# Substitutions in a minibinder against a thermonuclease family protein

The target is a thermonuclease family protein from Roseobacteraceae.

Target sequence: MIELATMLKLFYQMQKLAALAGLLVTIGTASATAGTLRPEQIRVIDGDTIEVDGQSYRLVGYDTPETYFAQCDFELALGTAATERLENLIAGGPLIELKKMPGLDRYNRKLGRLFVGRRNVSEILISENLARPYSGGRRAGWCE

Starting binder: MLRERADLALGREVDGYRIRVYLFRNARRALPDRGSPGIYIEITREDEDGRVYRSRRFYPLRPGVLTEAAAEKIAAQMAKHARDLRQDYELVR

Structure prediction before any mutation:
Amino acid sequence: MIELATMLKLFYQMQKLAALAGLLVTIGTASATAGTLRPEQIRVIDGDTIEVDGQSYRLVGYDTPETYFAQCDFELALGTAATERLENLIAGGPLIELKKMPGLDRYNRKLGRLFVGRRNVSEILISENLARPYSGGRRAGWCE
Amino acid sequence: MLRERADLALGREVDGYRIRVYLFRNARRALPDRGSPGIYIEITREDEDGRVYRSRRFYPLRPGVLTEAAAEKIAAQMAKHARDLRQDYELVR
């Protein structure tokens, strides 16, 4: 007696082959856009932290002032401005790329670099006085 | 004075704090002692005896990044956190 399991196995193999063939066709046309994000896929948490697909990413290379834990008016004002600027860069950017990096920070966040129009947002925010260069270690305060 | 010279002036009040944000996109319109575009943030509190205390600070920023939307968000965040921020208040009245 022919096994229902054998028929189902062949059916699943046929579906896999069709899906693979479809994937191969689309791979040839879409591989240049891998890693590109739409603005609605990104939630800005603060000026140096975003969330994509439920995962927090610390954007490396720079530090922005805190907002929620700001210690003074300067820190809150500048951190708020940096957050708003990052939101505007993402909303207005023609090409958004997140380059994921290995490892986690001490808060268990993933690491990445964010590019808008092929420019690293770290360079933009630093050049606009909304951030400082940062490569790890002790963070300088903002309330002096 | 700042309200008359600023390109934008926003205000919020919460829990006895008055917050004013004054945006200066042009360095020549800022107060003479600054010489750059930026914002003033002013926090004023009045105590039970009618004494008025003020903290006012200037933050030089590039004009292109300081928008009306950013100033509104700054004012809202300052109002939300006003009593928790460290401030150097001066008695002004």

All structures and binding changes here are computational predictions, not lab measurements.

## A70G/I74Y/L85F

In the binder's first helix, Ala70 grazes target Glu84, and Ile74 rests against target Ala77 and Thr80. Binder Leu85, in a loop, contacts target Cys72 and Leu76.

Predicted binding deteriorates sharply versus the starting design, which remains the current lead. No reliable complex emerges. The rings may crowd the interface, or glycine may loosen the helix, but this mutant cannot separate the causes.

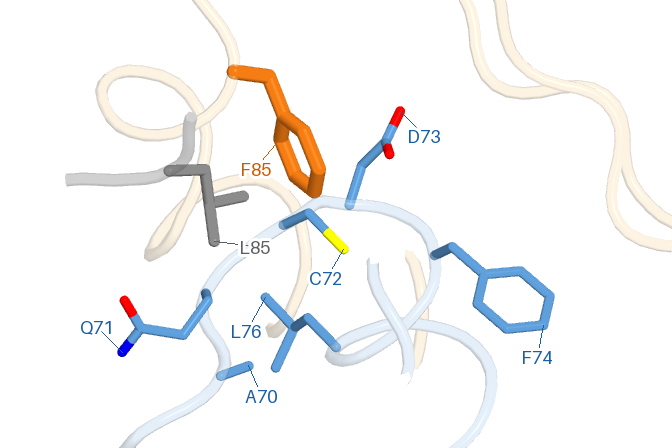
L85F laid onto the earlier pose near target Cys72 and Leu76, with the old side chain gray, the new one orange and target residues blue. Here and below, any dashes link polar atoms that lie close in one sampled model; a bond that most other predictions lack is treated as absent in the text.

## L85Y

Here only binder Leu85 changes, putting a phenol ring where leucine meets target Cys72 and Leu76.

The substitution is predicted to reduce affinity and is dropped. The binder's placement is again uncertain. Both mutants with a ring here fare poorly, suggesting limited room.

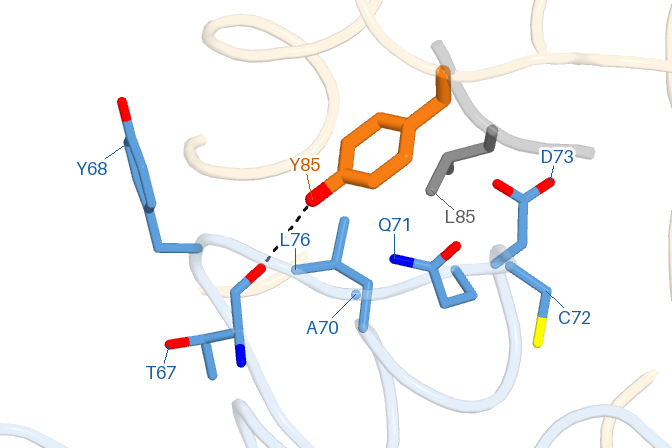
L85Y near target Gln71, Cys72 and Leu76.

## M78L

Binder Met78, in the first helix, lies against target Asp73 and Leu76.

M78L improves predicted binding and becomes the current lead. Leucine keeps the Asp73 contact but loses Leu76, so the contacts don't explain the gain. Its lower flexibility might help.

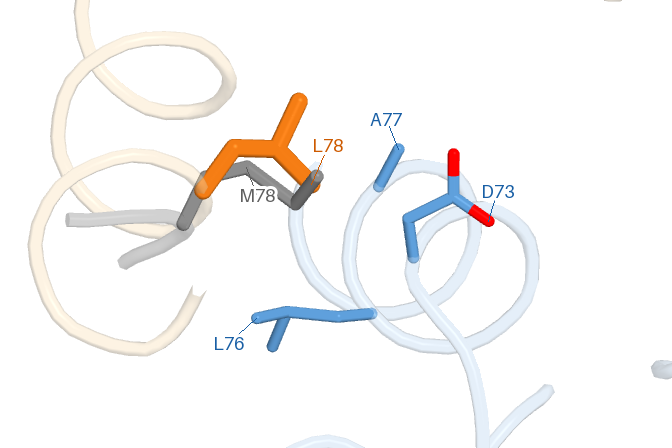
M78L beside target Asp73, Leu76 and Ala77.

## R62F/A69V/K73R

Binder Arg62, in a loop, hydrogen-bonds to the target's Ser127 backbone and touches Glu128. In the binder's helix, Ala69 has no lasting contact, while Lys73 lies along target Thr80 and forms a salt bridge with Glu84.

The trio presumably makes the binder far inferior to the current lead and is discarded. Without a dependable model of the complex, no single substitution can be blamed.

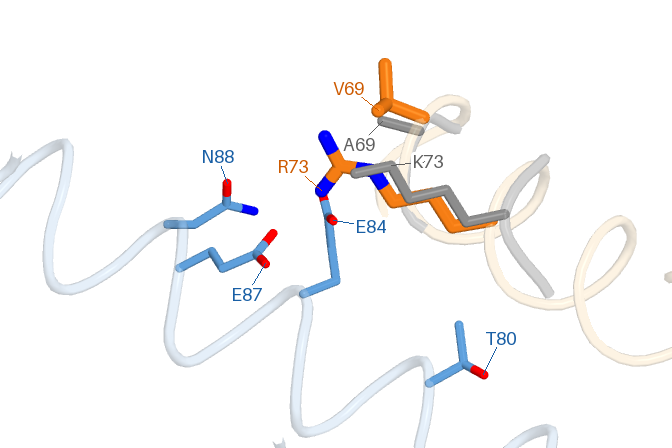
K73R and A69V laid onto the earlier pose near target Thr80, Glu84 and Glu87.

## R62A

This trims binder Arg62 to a methyl group, removing the long side chain beside target Ser127 and Glu128.

Predicted binding is up, and R62A joins the current lead. Ala62 touches Glu128 and makes a backbone-to-backbone hydrogen bond with it. A small residue probably lets the loop settle closer, outweighing the contacts lost between binder Tyr59 and target Phe74, and between binder Arg86 and target Gln71.

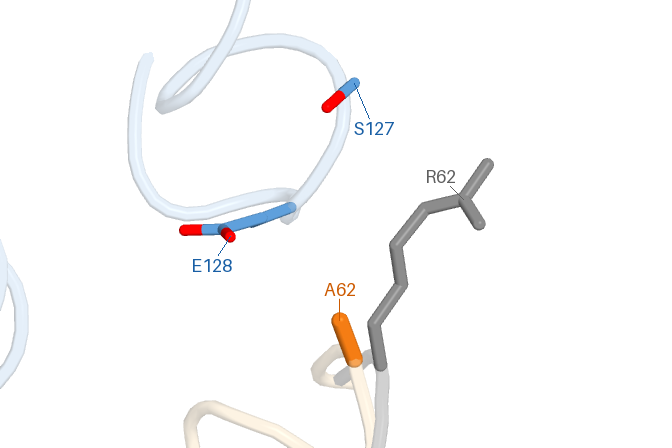
R62A next to target Ser127 and Glu128.

## A62L

Leucine adds bulk back at binder Ala62, whose backbone is bonded to target Glu128.

With A62L introduced, computed affinity falls, so alanine stays. Leucine still touches Glu128, but the backbone bond disappears, even as the Tyr59 and Arg86 contacts return. This fits the idea that larger side chains hold the loop away.

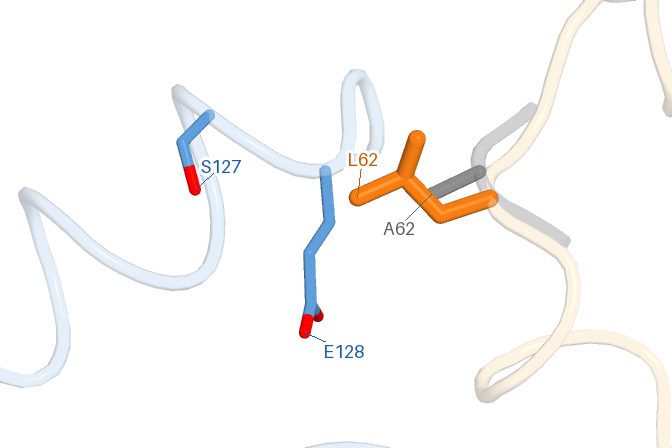
A62L next to target Ser127 and Glu128.

## Q87E

Binder Gln87 sits in a loop against target Asp73. Glutamate has nearly the same shape but a negative charge.

Modelled binding deteriorates greatly, and the mutant is dropped. Glu87 hydrogen-bonds to the Asp73 backbone but brings two carboxylates close together, so repulsion is the likely cost. Binder Tyr59 and Pro60 also lose their hold on target Asn129.

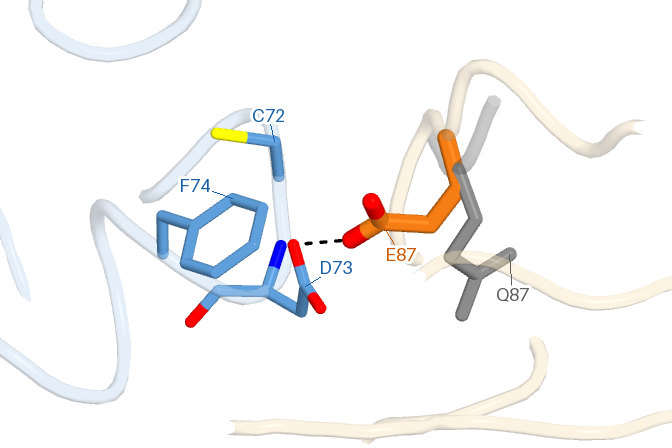
Q87E with target Cys72, Asp73 and Phe74.

## I41H/Y59F/L85M

On the binder's strands, Ile41 contacts target Phe74 and Ala77, while Tyr59 touches target Leu78 and hydrogen-bonds to the Asn129 backbone. Binder Leu85 meets target Cys72, Asp73 and Leu76.

The combination is predicted to lower affinity and is not kept. His41 gains a hydrogen bond to Asp73, Phe59 trades Asn129 for Phe74 and Ala77, and Met85 additionally reaches target Ala70. These contacts reveal no clear culprit.

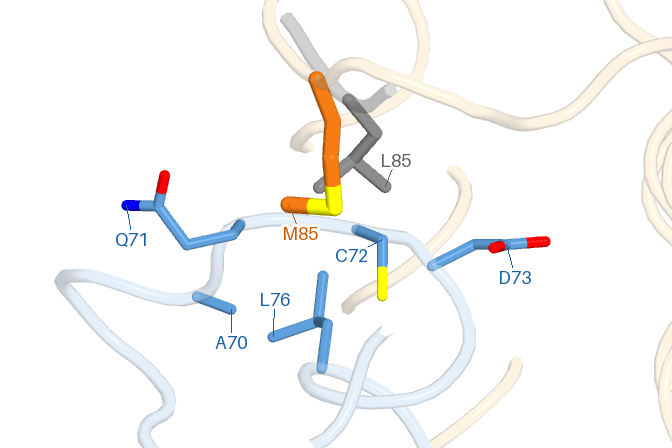
L85M among target Ala70, Cys72, Asp73 and Leu76.

## A70K

Binder Ala70 only brushes target Glu84, and lysine places a positive charge near that acid.

The expected effect is a large reduction in binding, so the current lead stands. No trustworthy pose is found. Perhaps the charge ends up partly buried instead of pairing with Glu84.

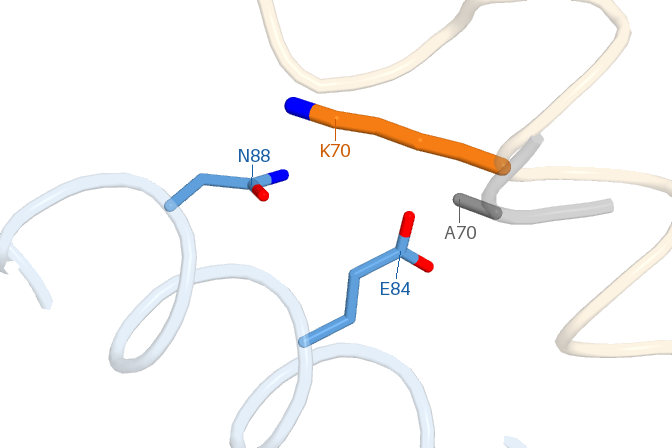
A70K laid onto the earlier pose near target Glu84 and Asn88.

## V65K

Binder Val65, in a loop, nestles against target Glu128 and Leu130.

V65K presumably leaves the binder far inferior to the current lead and is rejected. The complex cannot be modelled with confidence. Lysine may suit the nonpolar Leu130 poorly, and nearby target Arg85 could repel it.

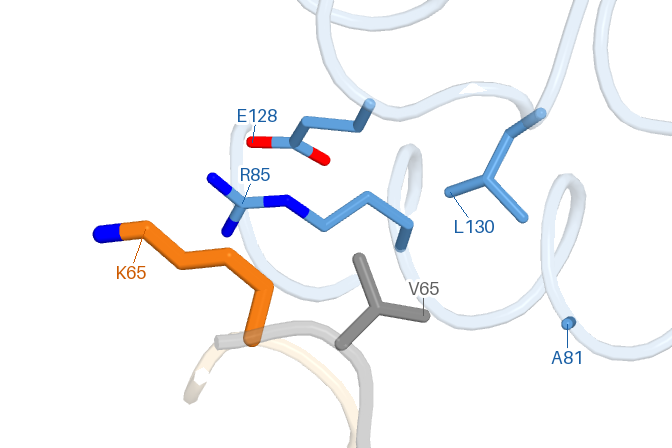
V65K near target Arg85, Glu128 and Leu130.

## A70S

Serine adds a hydroxyl to binder Ala70, at the fringe of target Glu84.

Predicted binding is flat, and the current lead keeps alanine. Ser70 only skims target Glu84 and Asn88, apparently too short to add useful contact.

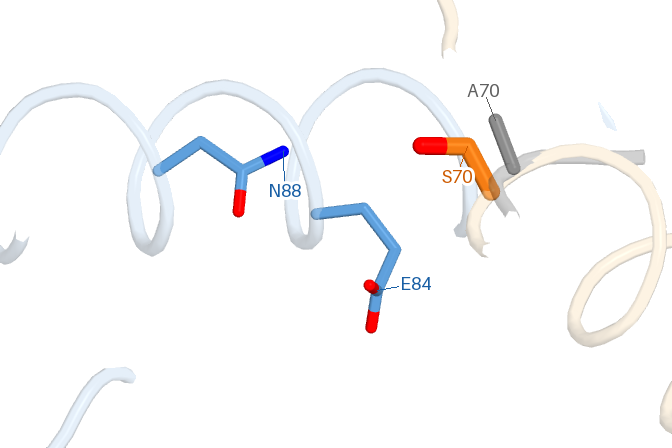
A70S near target Glu84 and Asn88.

## A70M

Methionine gives binder Ala70, with its marginal contact to target Glu84, a long, uncharged replacement.

Computed affinity rises, and this mutant becomes the current lead. Met70 lies against target Ala81 and Glu84, and binder Tyr59 gains contact with target Phe74 and another hydrogen bond to Asn129. Methionine plausibly fills space that alanine and serine leave empty, without lysine's charge.

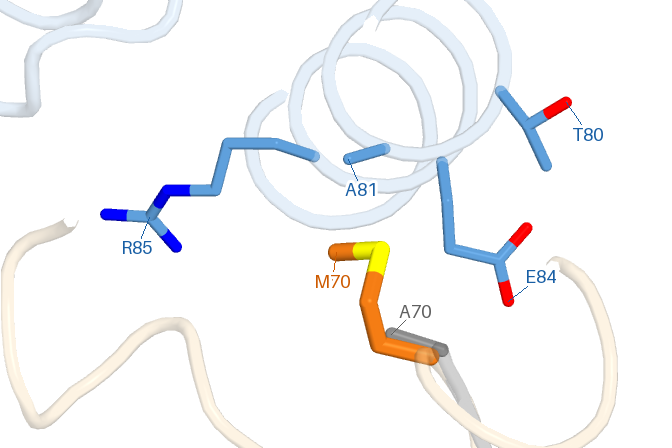
A70M beside target Ala81, Glu84 and Arg85.

## A69E

Binder Ala69, next door in the helix, has no persistent contact with the target.

Predicted binding holds steady, and A69E is not adopted. Glu69 comes near the like-charged target Glu84, and binder Lys73 loses touch with target Thr80. Solvent exposure may soften the repulsion.

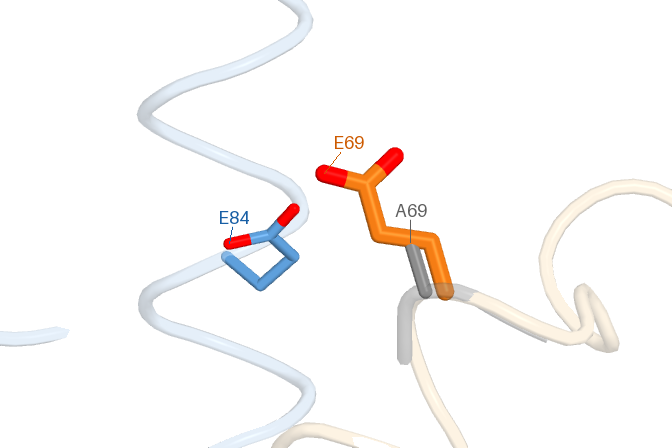
A69E near target Glu84.

## R93A

Arg93 ends the binder's last strand and makes no sustained target contact.

R93A is predicted to reduce affinity, so arginine stays. Alanine makes no contact either, though binder Tyr59 loses a hydrogen bond to target Asn129. The effect is presumably indirect, and its cause is unclear.

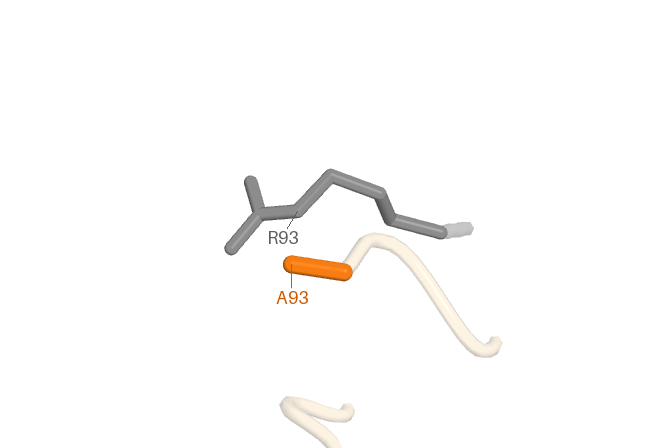
R93A, with no target residue close enough to be drawn.

## Y59L/H81R/Q87N

Binder Tyr59 touches target Phe74 and Leu78 and hydrogen-bonds to Asn129. Binder His81, in the helix, leans on target Leu76, and binder Gln87 on target Asp73.

Together these substitutions greatly improve predicted binding, and all enter the current lead. Leu59 gives up Asn129 and covers Phe74, Ala77 and Leu78. Arg81 keeps Leu76 and hydrogen-bonds to the backbone of target Thr67, Tyr68 and Ala70, while Asn87 bonds to the Asp73 backbone. Binder Arg57 and Lys73 regain salt bridges to target Asp73 and Glu87, respectively.

Leucine suits a nonpolar patch, and arginine is well suited to exposed carbonyls, but the credit cannot be divided.

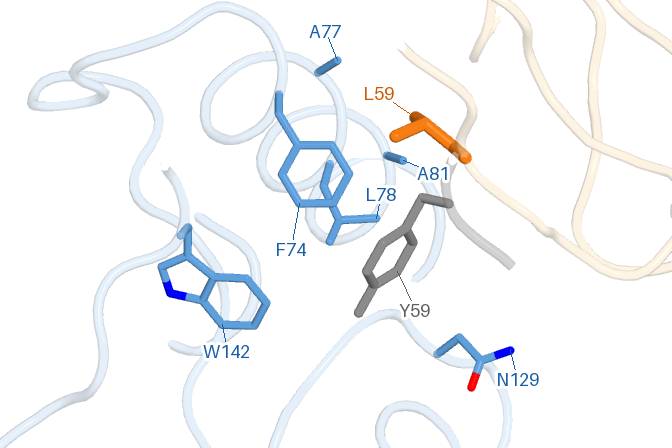
Y59L among target Phe74, Ala77, Leu78 and Asn129.

## M70A

This reverts binder Met70, which contacts target Ala81 and Glu84, to the original alanine.

The reversion presumably makes the binder inferior to the current lead, so methionine stays. Ala70 loses Ala81 and scarcely reaches Glu84, supporting the idea that methionine's space-filling still matters in the new background.

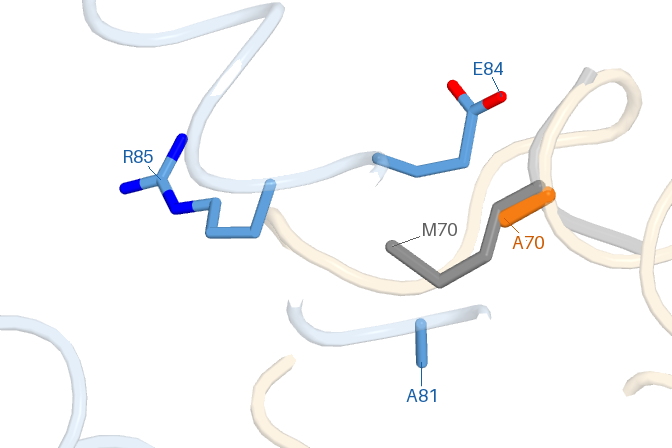
M70A near target Ala81, Glu84 and Arg85.

## N87H

Binder Asn87 lies against target Asp73 and hydrogen-bonds to its backbone.

Predicted binding is level with the current lead, which keeps asparagine. His87 also touches Asp73, now hydrogen-bonding to its side chain, so either polar residue seems able to serve.

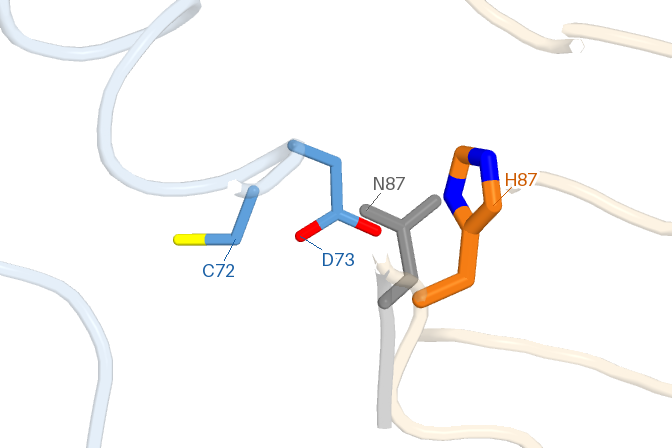
N87H with target Cys72 and Asp73.

## The final design

The best design carries Y59L/R62A/A70M/M78L/H81R/Q87N. Its modelled interface is confident, and it is predicted to bind far better than the start.

Final binder: MLRERADLALGREVDGYRIRVYLFRNARRALPDRGSPGIYIEITREDEDGRVYRSRRFLPLAPGVLTEAMAEKIAAQLAKRARDLRNDYELVR

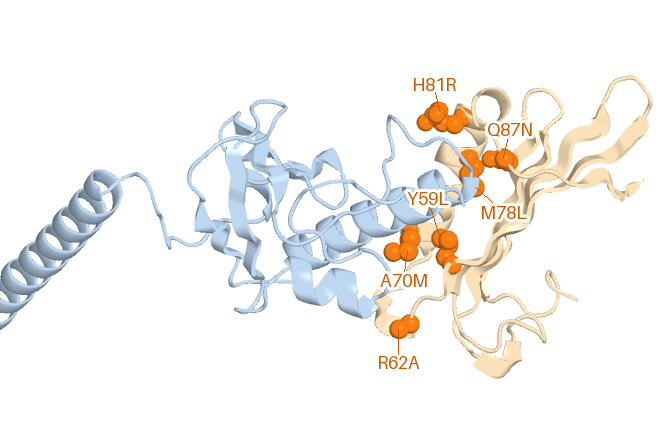
The final complex, with the target pale blue, the binder pale orange and side chains that differ from the start as orange spheres.

## What this target wants from a binder

The predictions favor nonpolar, nonaromatic side chains along the target helix running from Asp73 to Asn88. Binder Leu59, Ile74, Leu78 and Leu85 cover target Phe74, Leu76, Ala77, Leu78 and Thr80, and a long, uncharged residue at binder position 70 reaches target Ala81. Nearby, binder Leu61 meets target Leu130, and binder Val65 meets target Arg85 and Glu128.

Around that core, the favored design supplies positive charges and hydrogen-bond donors. Binder Arg57 pairs with target Asp73, binder Lys73 pairs with target Glu84 and Glu87, and binder Arg81 engages the backbone of the target loop around Tyr68. Binder position 87 accepts asparagine or histidine. The support for Leu59, Arg81 and Asn87 comes from their joint introduction.

On the binder, the predictions favor keeping position 62 small and retaining Arg93. They argue against an acid at 87, an aromatic ring at 85, and lysine at 65 or 70, even though target acids lie close by.